# A nanobody against the helical face of 7,8-dihydroneopterin aldolase

A cysteine is the most distinctive residue of this site on 7,8-dihydroneopterin aldolase from a Clostridiales bacterium. It shares a helix with two arginines, near a second helix and the enzyme's C-terminal tail. The binder is a 112-residue nanobody. All structures and effects on binding come from computation, and none has been measured.

Target sequence: MDKIVLKNMRFRSFSGVLSEEKAEGQNFVVTLTLELKEIPGCRTDKLSDTVDYGKVFAMTKEYVEHTSCDLIEYMAENIIIRIMRCFSLVERITCEIQKPTAPIDGDFDYMSVIIGRTRQELEPVL

Starting nanobody: EVQLVESGGGLVQAGGSLRLSCVASGITLKNDSLAWYRQPPGNERDWVATIDGDVTVEADSVKGRFTVSRDNAKNTLYLQMNSLEPEDTATYYCWDLDARIWGQGTLVTVSS

Here is the predicted structure of the unmutated complex.
Amino acid sequence: MDKIVLKNMRFRSFSGVLSEEKAEGQNFVVTLTLELKEIPGCRTDKLSDTVDYGKVFAMTKEYVEHTSCDLIEYMAENIIIRIMRCFSLVERITCEIQKPTAPIDGDFDYMSVIIGRTRQELEPVL
Amino acid sequence: EVQLVESGGGLVQAGGSLRLSCVASGITLKNDSLAWYRQPPGNERDWVATIDGDVTVEADSVKGRFTVSRDNAKNTLYLQMNSLEPEDTATYYCWDLDARIWGQGTLVTVSS
């Protein structure tokens, strides 16, 4: 499988379980790995023969910045679903969401979830 | 009650244009992924275009000729079809991917 990676996209969202998180917002870091059987654009040099990662970025930005959900697992699942709906060449997506200001007492850099889904797994919601 | 209702289909000569509308009632389209599909006579339903937020994606067969858009104030999805070809003859359906609801379809016939 060939991969297209959008690494460490940074967005502000008002998602989270705590009322302070929903009121003040946080900066989330999102990494998407898109897996394709092959990328025809490798041979043709045409934008139409690959996944337009500018559109993938814009979709991710819009969803993350306008959603207010409790769980970053839910956010990751929905990002994957929305991208899968628009880009049929993508067979698998892995989405990592980092939450650098998680309200947990301790010394850490961030918490993250990593959610991977195949097109086949998501077929009922596509 | 929740409905999607397509309109704007009809008979048009090759090279012509049509604009299809899909009006929603009972739901708000603003935050949903929305798509147009078409079913040519005697064939399966084929994907035409999807809109999610401000991002659009079109099937290769219609790219550059068809434009999907929405008007959130009117709760309406549009498909602008230009440079129509006989192969575009089909029943066109709107689909709300989040609500999982189809419209009833509108027939487009393109004559040569």
């Amino acid at each position: 499988m060939d991969k297209i990676v959008l690494k460490n996209m940074r967005f502000r969202s008002f998602s989270g379980v705590l009322s302070e998180e929903k009121a003040e917002g946080q900066n989330f870091v999102v990494t998407l790995t898109l897996e394709l059987k092959e990328i025809p654009g490798c041979r043709t040099d045409k934008l139409s023969d690959t996944v337009d990662y500018g559109k993938v970025f814009a979709m991710t930005k819009e969803y993350v910045e306008h959603t207010s959900c409790d769980l970053i697992e839910y956010m990751a699942e929905n990002i994957i679903i929305r991208i899968m709906r628009c880009f049929s060449l993508v067979e698998r997506i892995t989405c990592e969401i980092q939450k650098p200001t998680a309200p947990i007492d301790g010394d850490f850099d961030y918490m993250s979830v990593i959610i991977g889904r195949t097109r086949q797994e998501l077929e009922p919601v596509l | 009650e929740v409905q999607l209702v397509e309109s704007g289909g009809g008979l048009v000569q090759a090279g012509g244009s049509l604009r299809l509308s899909c009006v929603a009632s009972g739901i708000t389209l603003k935050n949903d992924s929305l798509a147009w599909y078409r079913q040519p006579p005697g064939n399966e339903r084929d994907w035409v275009a999807t809109i999610d937020g401000d991002v659009t994606v079109e099937a290769d067969s219609v790219k550059g000729r068809f434009t999907v858009s929405r008007d959130n104030a009117k709760n309406t999805l549009y498909l602008q079809m230009n440079s129509l070809e006989p192969e575009d003859t089909a029943t066109y359906y709107c689909w709300d991917l989040d609500a999982r609801i189809w419209g009833q379809g509108t027939l487009v016939t393109v004559s040569s």

Residues are numbered sequentially along each chain, not by an antibody scheme. Edits are always in the binder. Each mutant is built on the best design so far and compared with it, and its edits are kept only where stated.

## The target's arginines and the neighboring helix

For S33M with R100Q, the prediction is a large decline from the starting design. Binder Ser33, in CDR1, only grazes target Arg82 and Arg85. Binder Arg100, in CDR3, lies near the like-charged Arg85, hydrogen bonds to the backbone of target Pro124 and Val125, and rests against Val125. The mutant cannot be placed reliably, so crowding by methionine and the shorter reach of glutamine both remain possible causes.

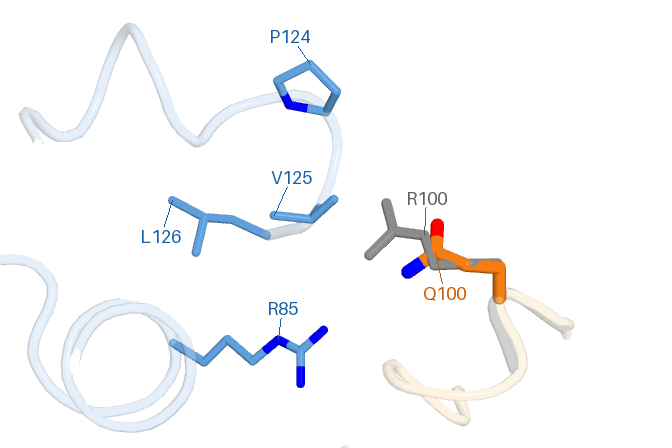
R100Q is laid onto the earlier pose near target Arg85, Pro124, Val125 and Leu126, with the old side chain gray, the new one orange and target residues blue. In every panel, a dashed line is a polar contact in that particular model; some don't hold up in repeat predictions, and the text doesn't count them.

Against the target, D52L with T56A makes for a worse predicted binder. In CDR2, Asp52 touches target Met59 and forms a salt bridge with Arg82, whereas leucine lies against target Glu62 and Tyr63 in a shifted pose. Binder Asn31 and Asp54 lose their backbone hydrogen bonds, although Ser33 gains a bond to Arg82. Ala56 keeps the backbone bond to target Lys55, making the lost salt bridge the likelier cause.

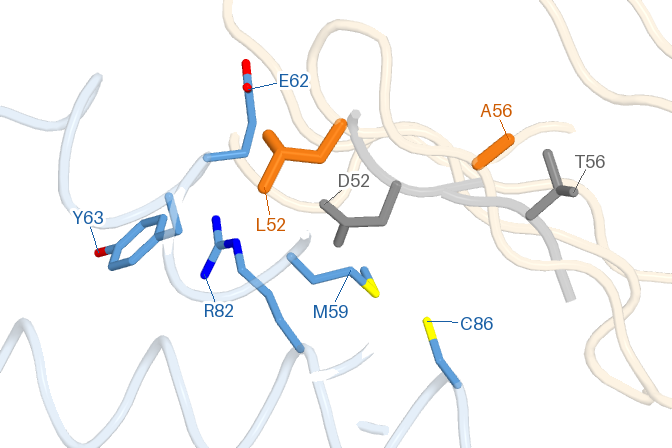
D52L and T56A are shown with target Met59, Glu62, Tyr63, Arg82 and Cys86.

With V55I and D98S, predicted binding weakens sharply. Binder Val55 sits against target Lys55, Ala58 and Met59, and the larger isoleucine no longer meets Lys55. In CDR3, serine gives up the salt bridge from Asp98 to target Arg85 and finds no lasting partner. The pose moves, and new packing by binder Trp47, Trp95 and Leu97 apparently cannot offset the lost charge pair and backbone hydrogen bonds.

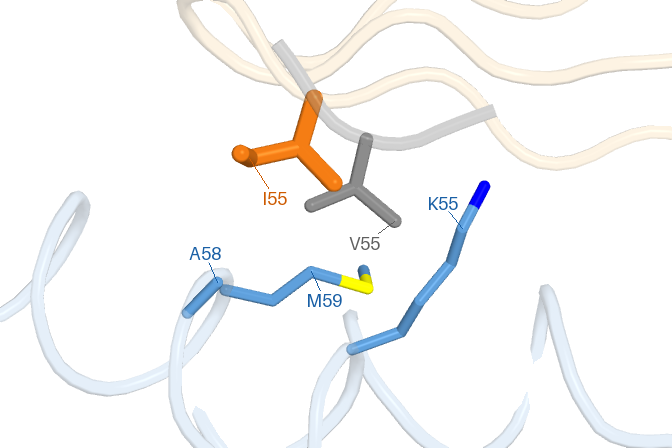
V55I is shown with target Lys55, Ala58 and Met59.

Swapped into the starting design, D54H and D98E impair modelled binding. Binder Asp54 makes a backbone hydrogen bond to target Glu62 but also brings a like charge close to it. Histidine removes that charge and still bonds to Glu62. Glu98, however, pairs with target Arg82 instead of Arg85, and binder Asn31 loses its bond to Arg82. This change of partner may outweigh any relief at position 54, though the edits are not separated.

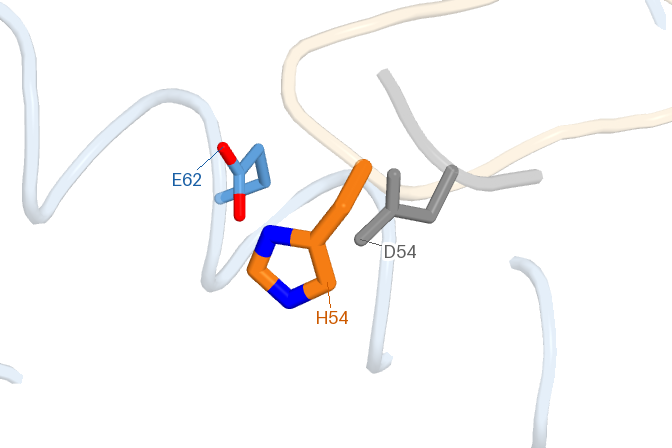
D54H is shown with target Glu62.

The affinity of the D52N, V55P mutant is estimated to be far lower than that of the starting design. No dependable pose emerges. Asparagine lacks the charge for a salt bridge to target Arg82, and proline may distort CDR2 where valine meets target Ala58 and Met59.

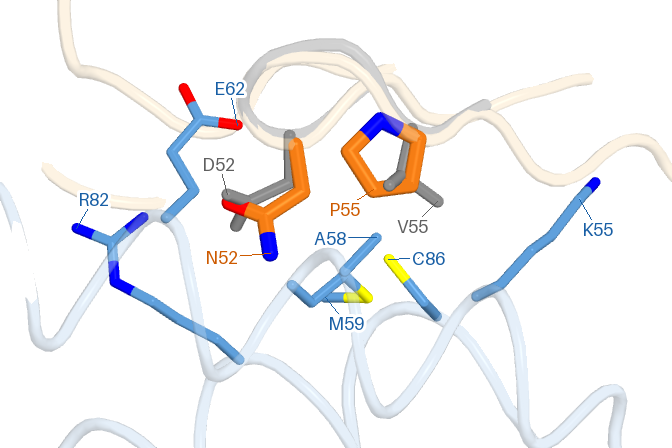
D52N and V55P are laid onto the earlier pose near target Lys55, Ala58, Met59, Glu62, Arg82 and Cys86.

For the D52S mutant, predicted binding deteriorates greatly. This edit alone is enough to leave the pose uncertain. Serine is short and neutral, so the result suggests that binder position 52 needs an acid facing target Arg82, consistent with the leucine and asparagine mutants.

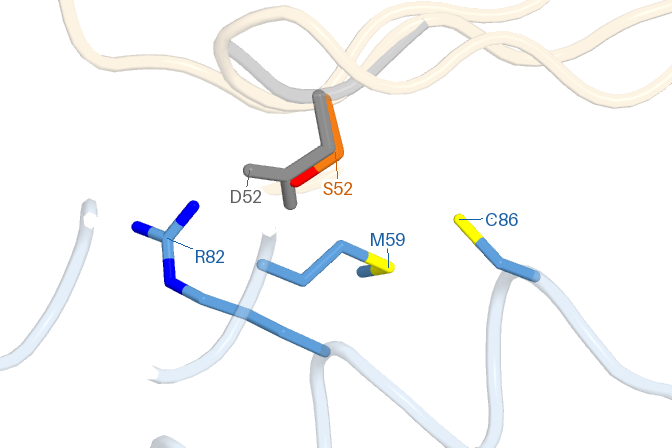
D52S is laid onto the earlier pose near target Met59, Arg82 and Cys86.

The computed effect of G53S with D98E is a steep decline from the starting design. Binder Gly53 lies just within reach of target Glu62, and Asp98 pairs with target Arg85. Serine restricts the CDR2 backbone and glutamate lengthens the CDR3 acid, but without a trustworthy pose neither can be singled out.

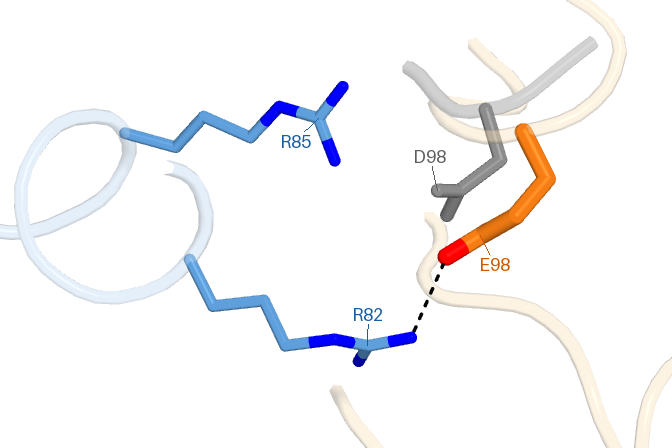
D98E is shown with target Arg82 and Arg85.

## The C-terminal tail and the surface around Cys86

T56S with L97F makes for a better predicted binder. Ser56 keeps the backbone hydrogen bond to target Lys55. In CDR3, Leu97 rests on target Arg85 and also makes a backbone bond to it. Phenylalanine gives up that bond but reaches both Arg85 and the target's terminal Leu126. The wider nonpolar contact is a plausible cause, although this pair does not isolate it. Both edits are carried forward.

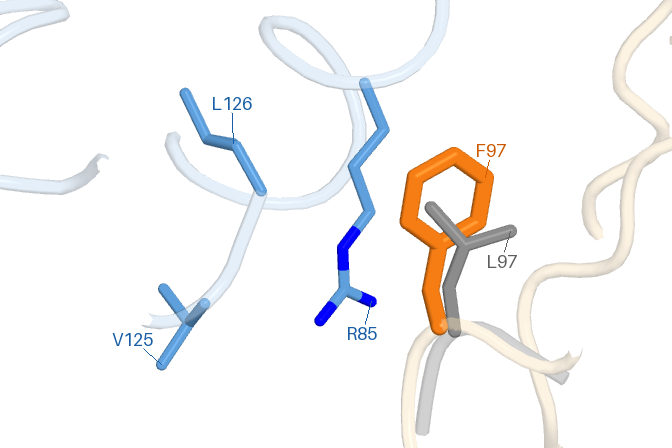
L97F is shown with target Arg85, Val125 and Leu126.

With D52E, modelled binding weakens. Like aspartate, glutamate touches target Met59 and Arg82 and forms the salt bridge. The losses lie further along CDR2, where Asp54 no longer bonds to target Glu62 and Val55 leaves target Lys55. The longer side chain may nudge the loop away with too little gained in return.

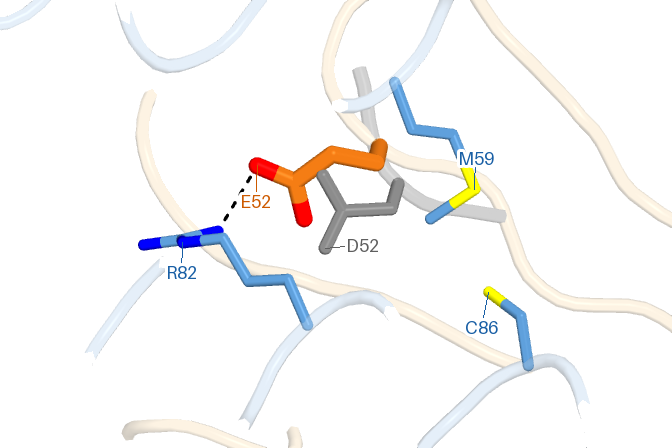
D52E is shown with target Met59, Arg82 and Cys86.

Introduced into the best design so far, D54E and F97T severely impair predicted binding. No reliable pose is found. Glutamate keeps a negative charge beside target Glu62, while threonine is probably too small to cover target Arg85 and Leu126 as the phenyl ring does.

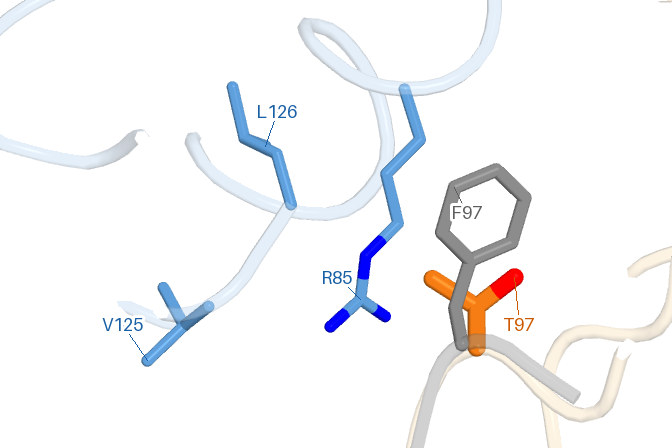
F97T is shown with target Arg85, Val125 and Leu126.

The S33K mutant's affinity is estimated to be far below that of the best design so far. Binder Ser33 now hydrogen bonds to target Arg85. Lysine would put a long, positive side chain beside that arginine, and repulsion or crowding could explain why the complex cannot be modelled with confidence.

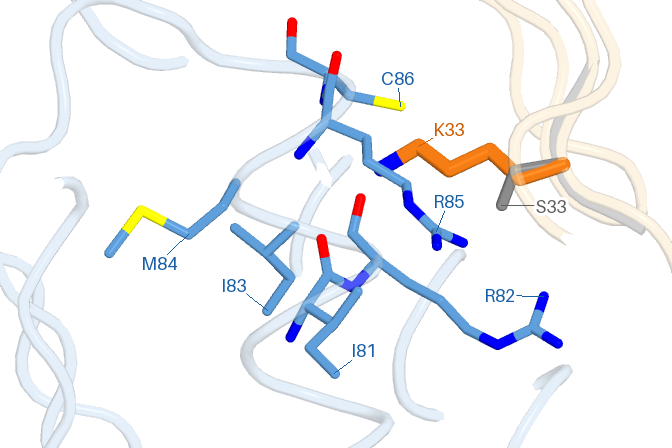
S33K is laid onto the earlier pose beside the target stretch from Ile81 to Cys86.

For the S56W, F97Q mutant, computed binding deteriorates sharply. Binder position 56 meets target Lys55 through a backbone bond, so tryptophan adds bulk with no obvious role. Glutamine replaces the ring on target Arg85 and Leu126 with a polar amide. The pose is unresolved, and either edit could be responsible.

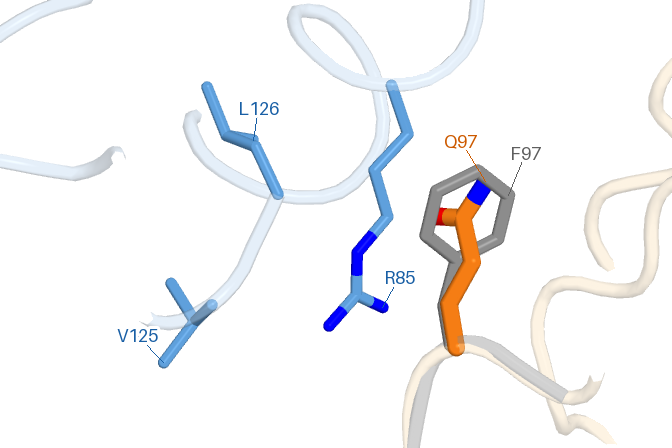
F97Q is laid onto the earlier pose near target Arg85, Val125 and Leu126.

For S33E with V57Y, the prediction is a large decline from the best design so far. Glutamate might seem a good partner for target Arg85, but it is much larger than the serine that bonds there. Tyrosine may likewise overfill the space where binder Val57 meets target Cys86 and Phe87. With no credible pose, both explanations are tentative.

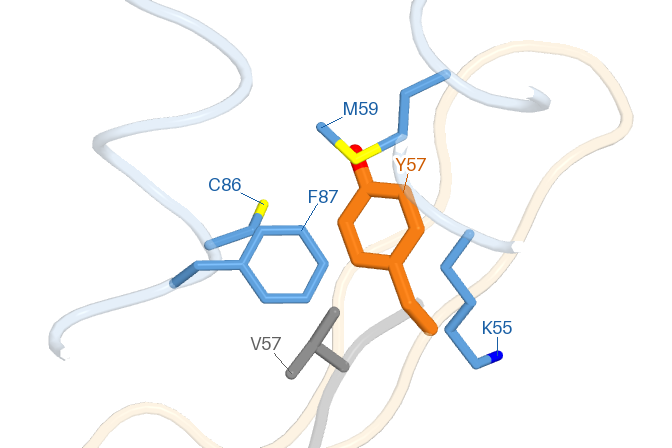
V57Y is shown with target Lys55, Met59, Cys86 and Phe87.

## The rim of the site, from Glu62 to the tail

Against the target, D52E with G53L makes for a better predicted binder. Glu52 keeps the salt bridge to target Arg82 and adds Cys86 to its packing partners. Leu53 lies against target Glu62, which glycine hardly reaches, and binder Val57 gains target Met59. The Glu62 backbone bond and the contact between binder Val55 and target Lys55 are lost, as with D52E alone. Since that single edit fares worse on the same background, leucine accounts for the reversal, perhaps by filling space beside the helix. Both edits are carried forward.

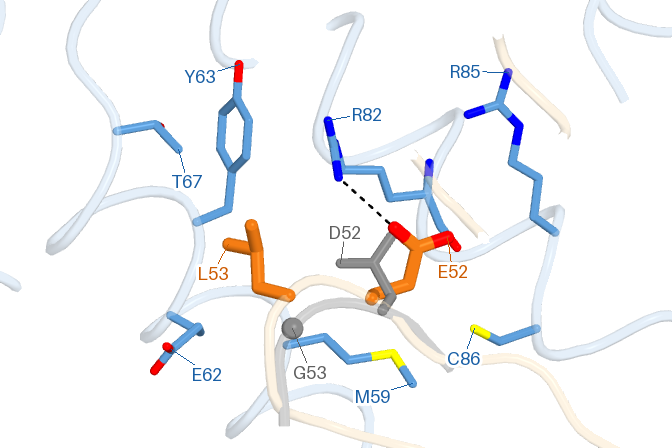
D52E and G53L are shown with target Met59, Glu62, Tyr63, Arg82 and Cys86.

With R100F, predicted binding weakens greatly. Binder Arg100 hydrogen bonds to the backbone of target Pro124 and leans on Val125. Phenylalanine could offer nonpolar contact, but its side chain cannot donate that bond, which may be why the mutant has no well-defined pose.

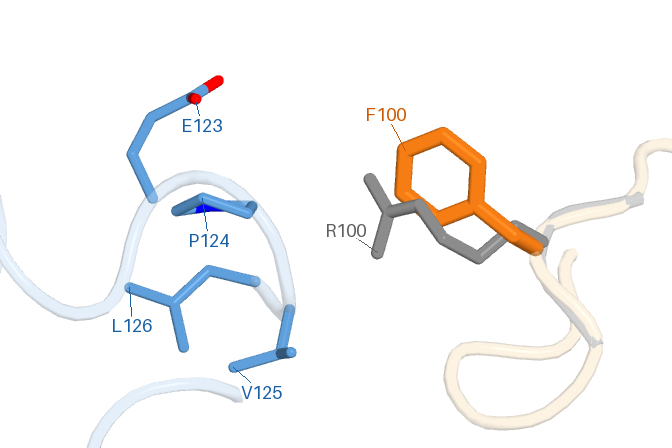
R100F is laid onto the earlier pose near target Glu123, Pro124, Val125 and Leu126.

Swapped into the best design so far, D54K boosts modelled binding. Binder Asp54 has by now lost its hydrogen bond and offers target Glu62 only a like charge. Lysine rests against Glu62, and binder Leu53 extends to target Tyr63. No salt bridge appears, so relief of repulsion and added packing are the likely reasons. The earlier histidine also removes the acid, but its effect is confounded by D98E. D54K is carried forward.

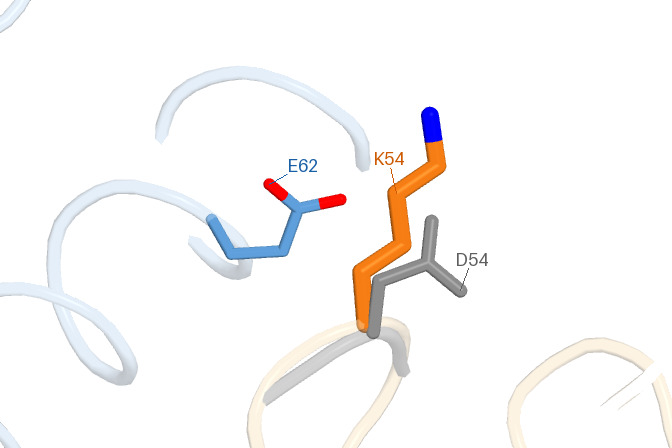
D54K is shown with target Glu62.

The affinity of the N31G, S56A mutant is estimated to be lower than that of the best design so far. Ala56 retains the backbone bond to target Lys55, but Gly31 in CDR1 loses the one Asn31 makes to target Arg82. Binder Asp32 gains a salt bridge to Arg82, while Ser33, Glu52 and Val57 lose packing on target Arg85, Cys86 and Met59, respectively. A looser CDR1 may be responsible, though neither edit is tested alone.

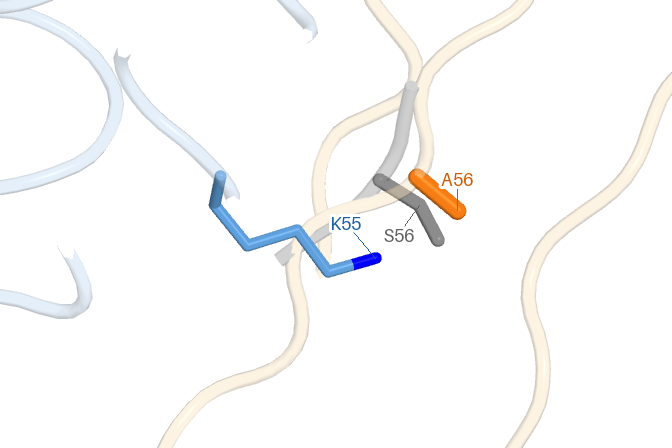
S56A is shown with target Lys55.

For the F97L mutant, predicted binding deteriorates. Leucine restores the backbone bond to target Arg85 but falls short of Leu126, and binder Arg100 loses its bond to target Pro124. This reversion isolates position 97 and suggests that the ring's hold on the tail is worth more than the recovered bond.

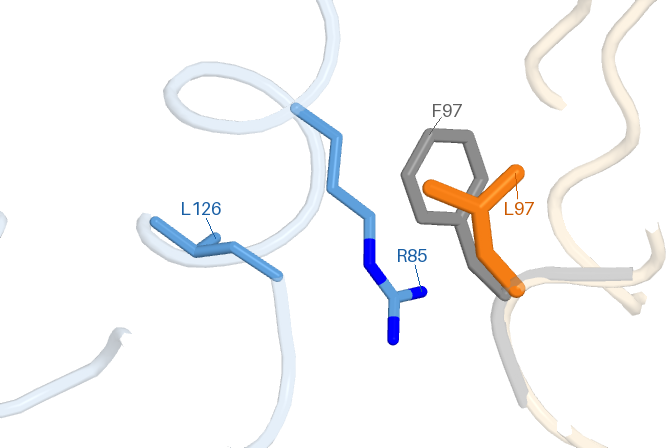
F97L is shown with target Arg85 and Leu126.

## What the target wants from a binder

The best design overall carries D52E, G53L, D54K, T56S and L97F. It is predicted to bind far better than the starting nanobody, and its interface is modelled with confidence.

Final sequence: EVQLVESGGGLVQAGGSLRLSCVASGITLKNDSLAWYRQPPGNERDWVATIELKVSVEADSVKGRFTVSRDNAKNTLYLQMNSLEPEDTATYYCWDFDARIWGQGTLVTVSS

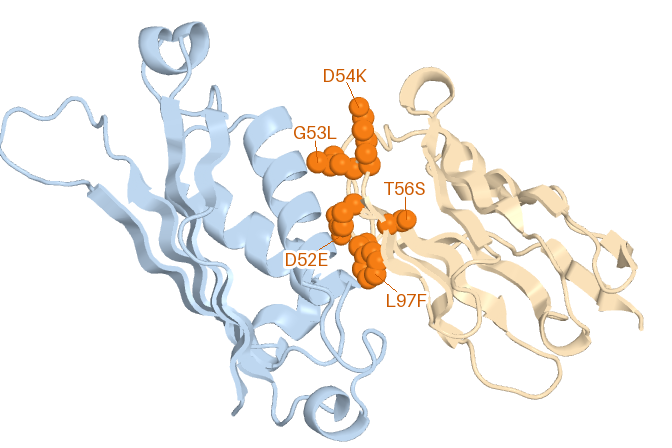
The whole final complex is shown with the target pale blue, the binder pale orange and the side chains that differ from the start as orange spheres.

The predictions favor an acid for each of the target's two arginines: binder position 52 for Arg82 and Asp98 for Arg85. Glutamate at 52 is favored only alongside Leu53, which covers target Glu62 and Tyr63, with Lys54 preferred to aspartate beside Glu62. At the target's tail, they favor an aromatic ring at binder position 97, spanning Arg85 and Leu126, and Arg100 bonding to the Pro124 backbone.

The favored design also keeps compact side chains in the binder at Thr50, Val55 and Val57, over the target surface formed by Ala58, Met59, Cys86 and Phe87. Binder Ser33 bonds to Arg85, while Asn31 and Ser56 make backbone bonds to target Arg82 and Lys55.

Single edits argue against serine at binder position 52, lysine at 33, leucine at 97 and phenylalanine at 100. Paired edits argue less firmly against other neutral residues at 52, added bulk at 33 and 55 to 57, polar residues at 97, and replacing Asn31 or Asp98.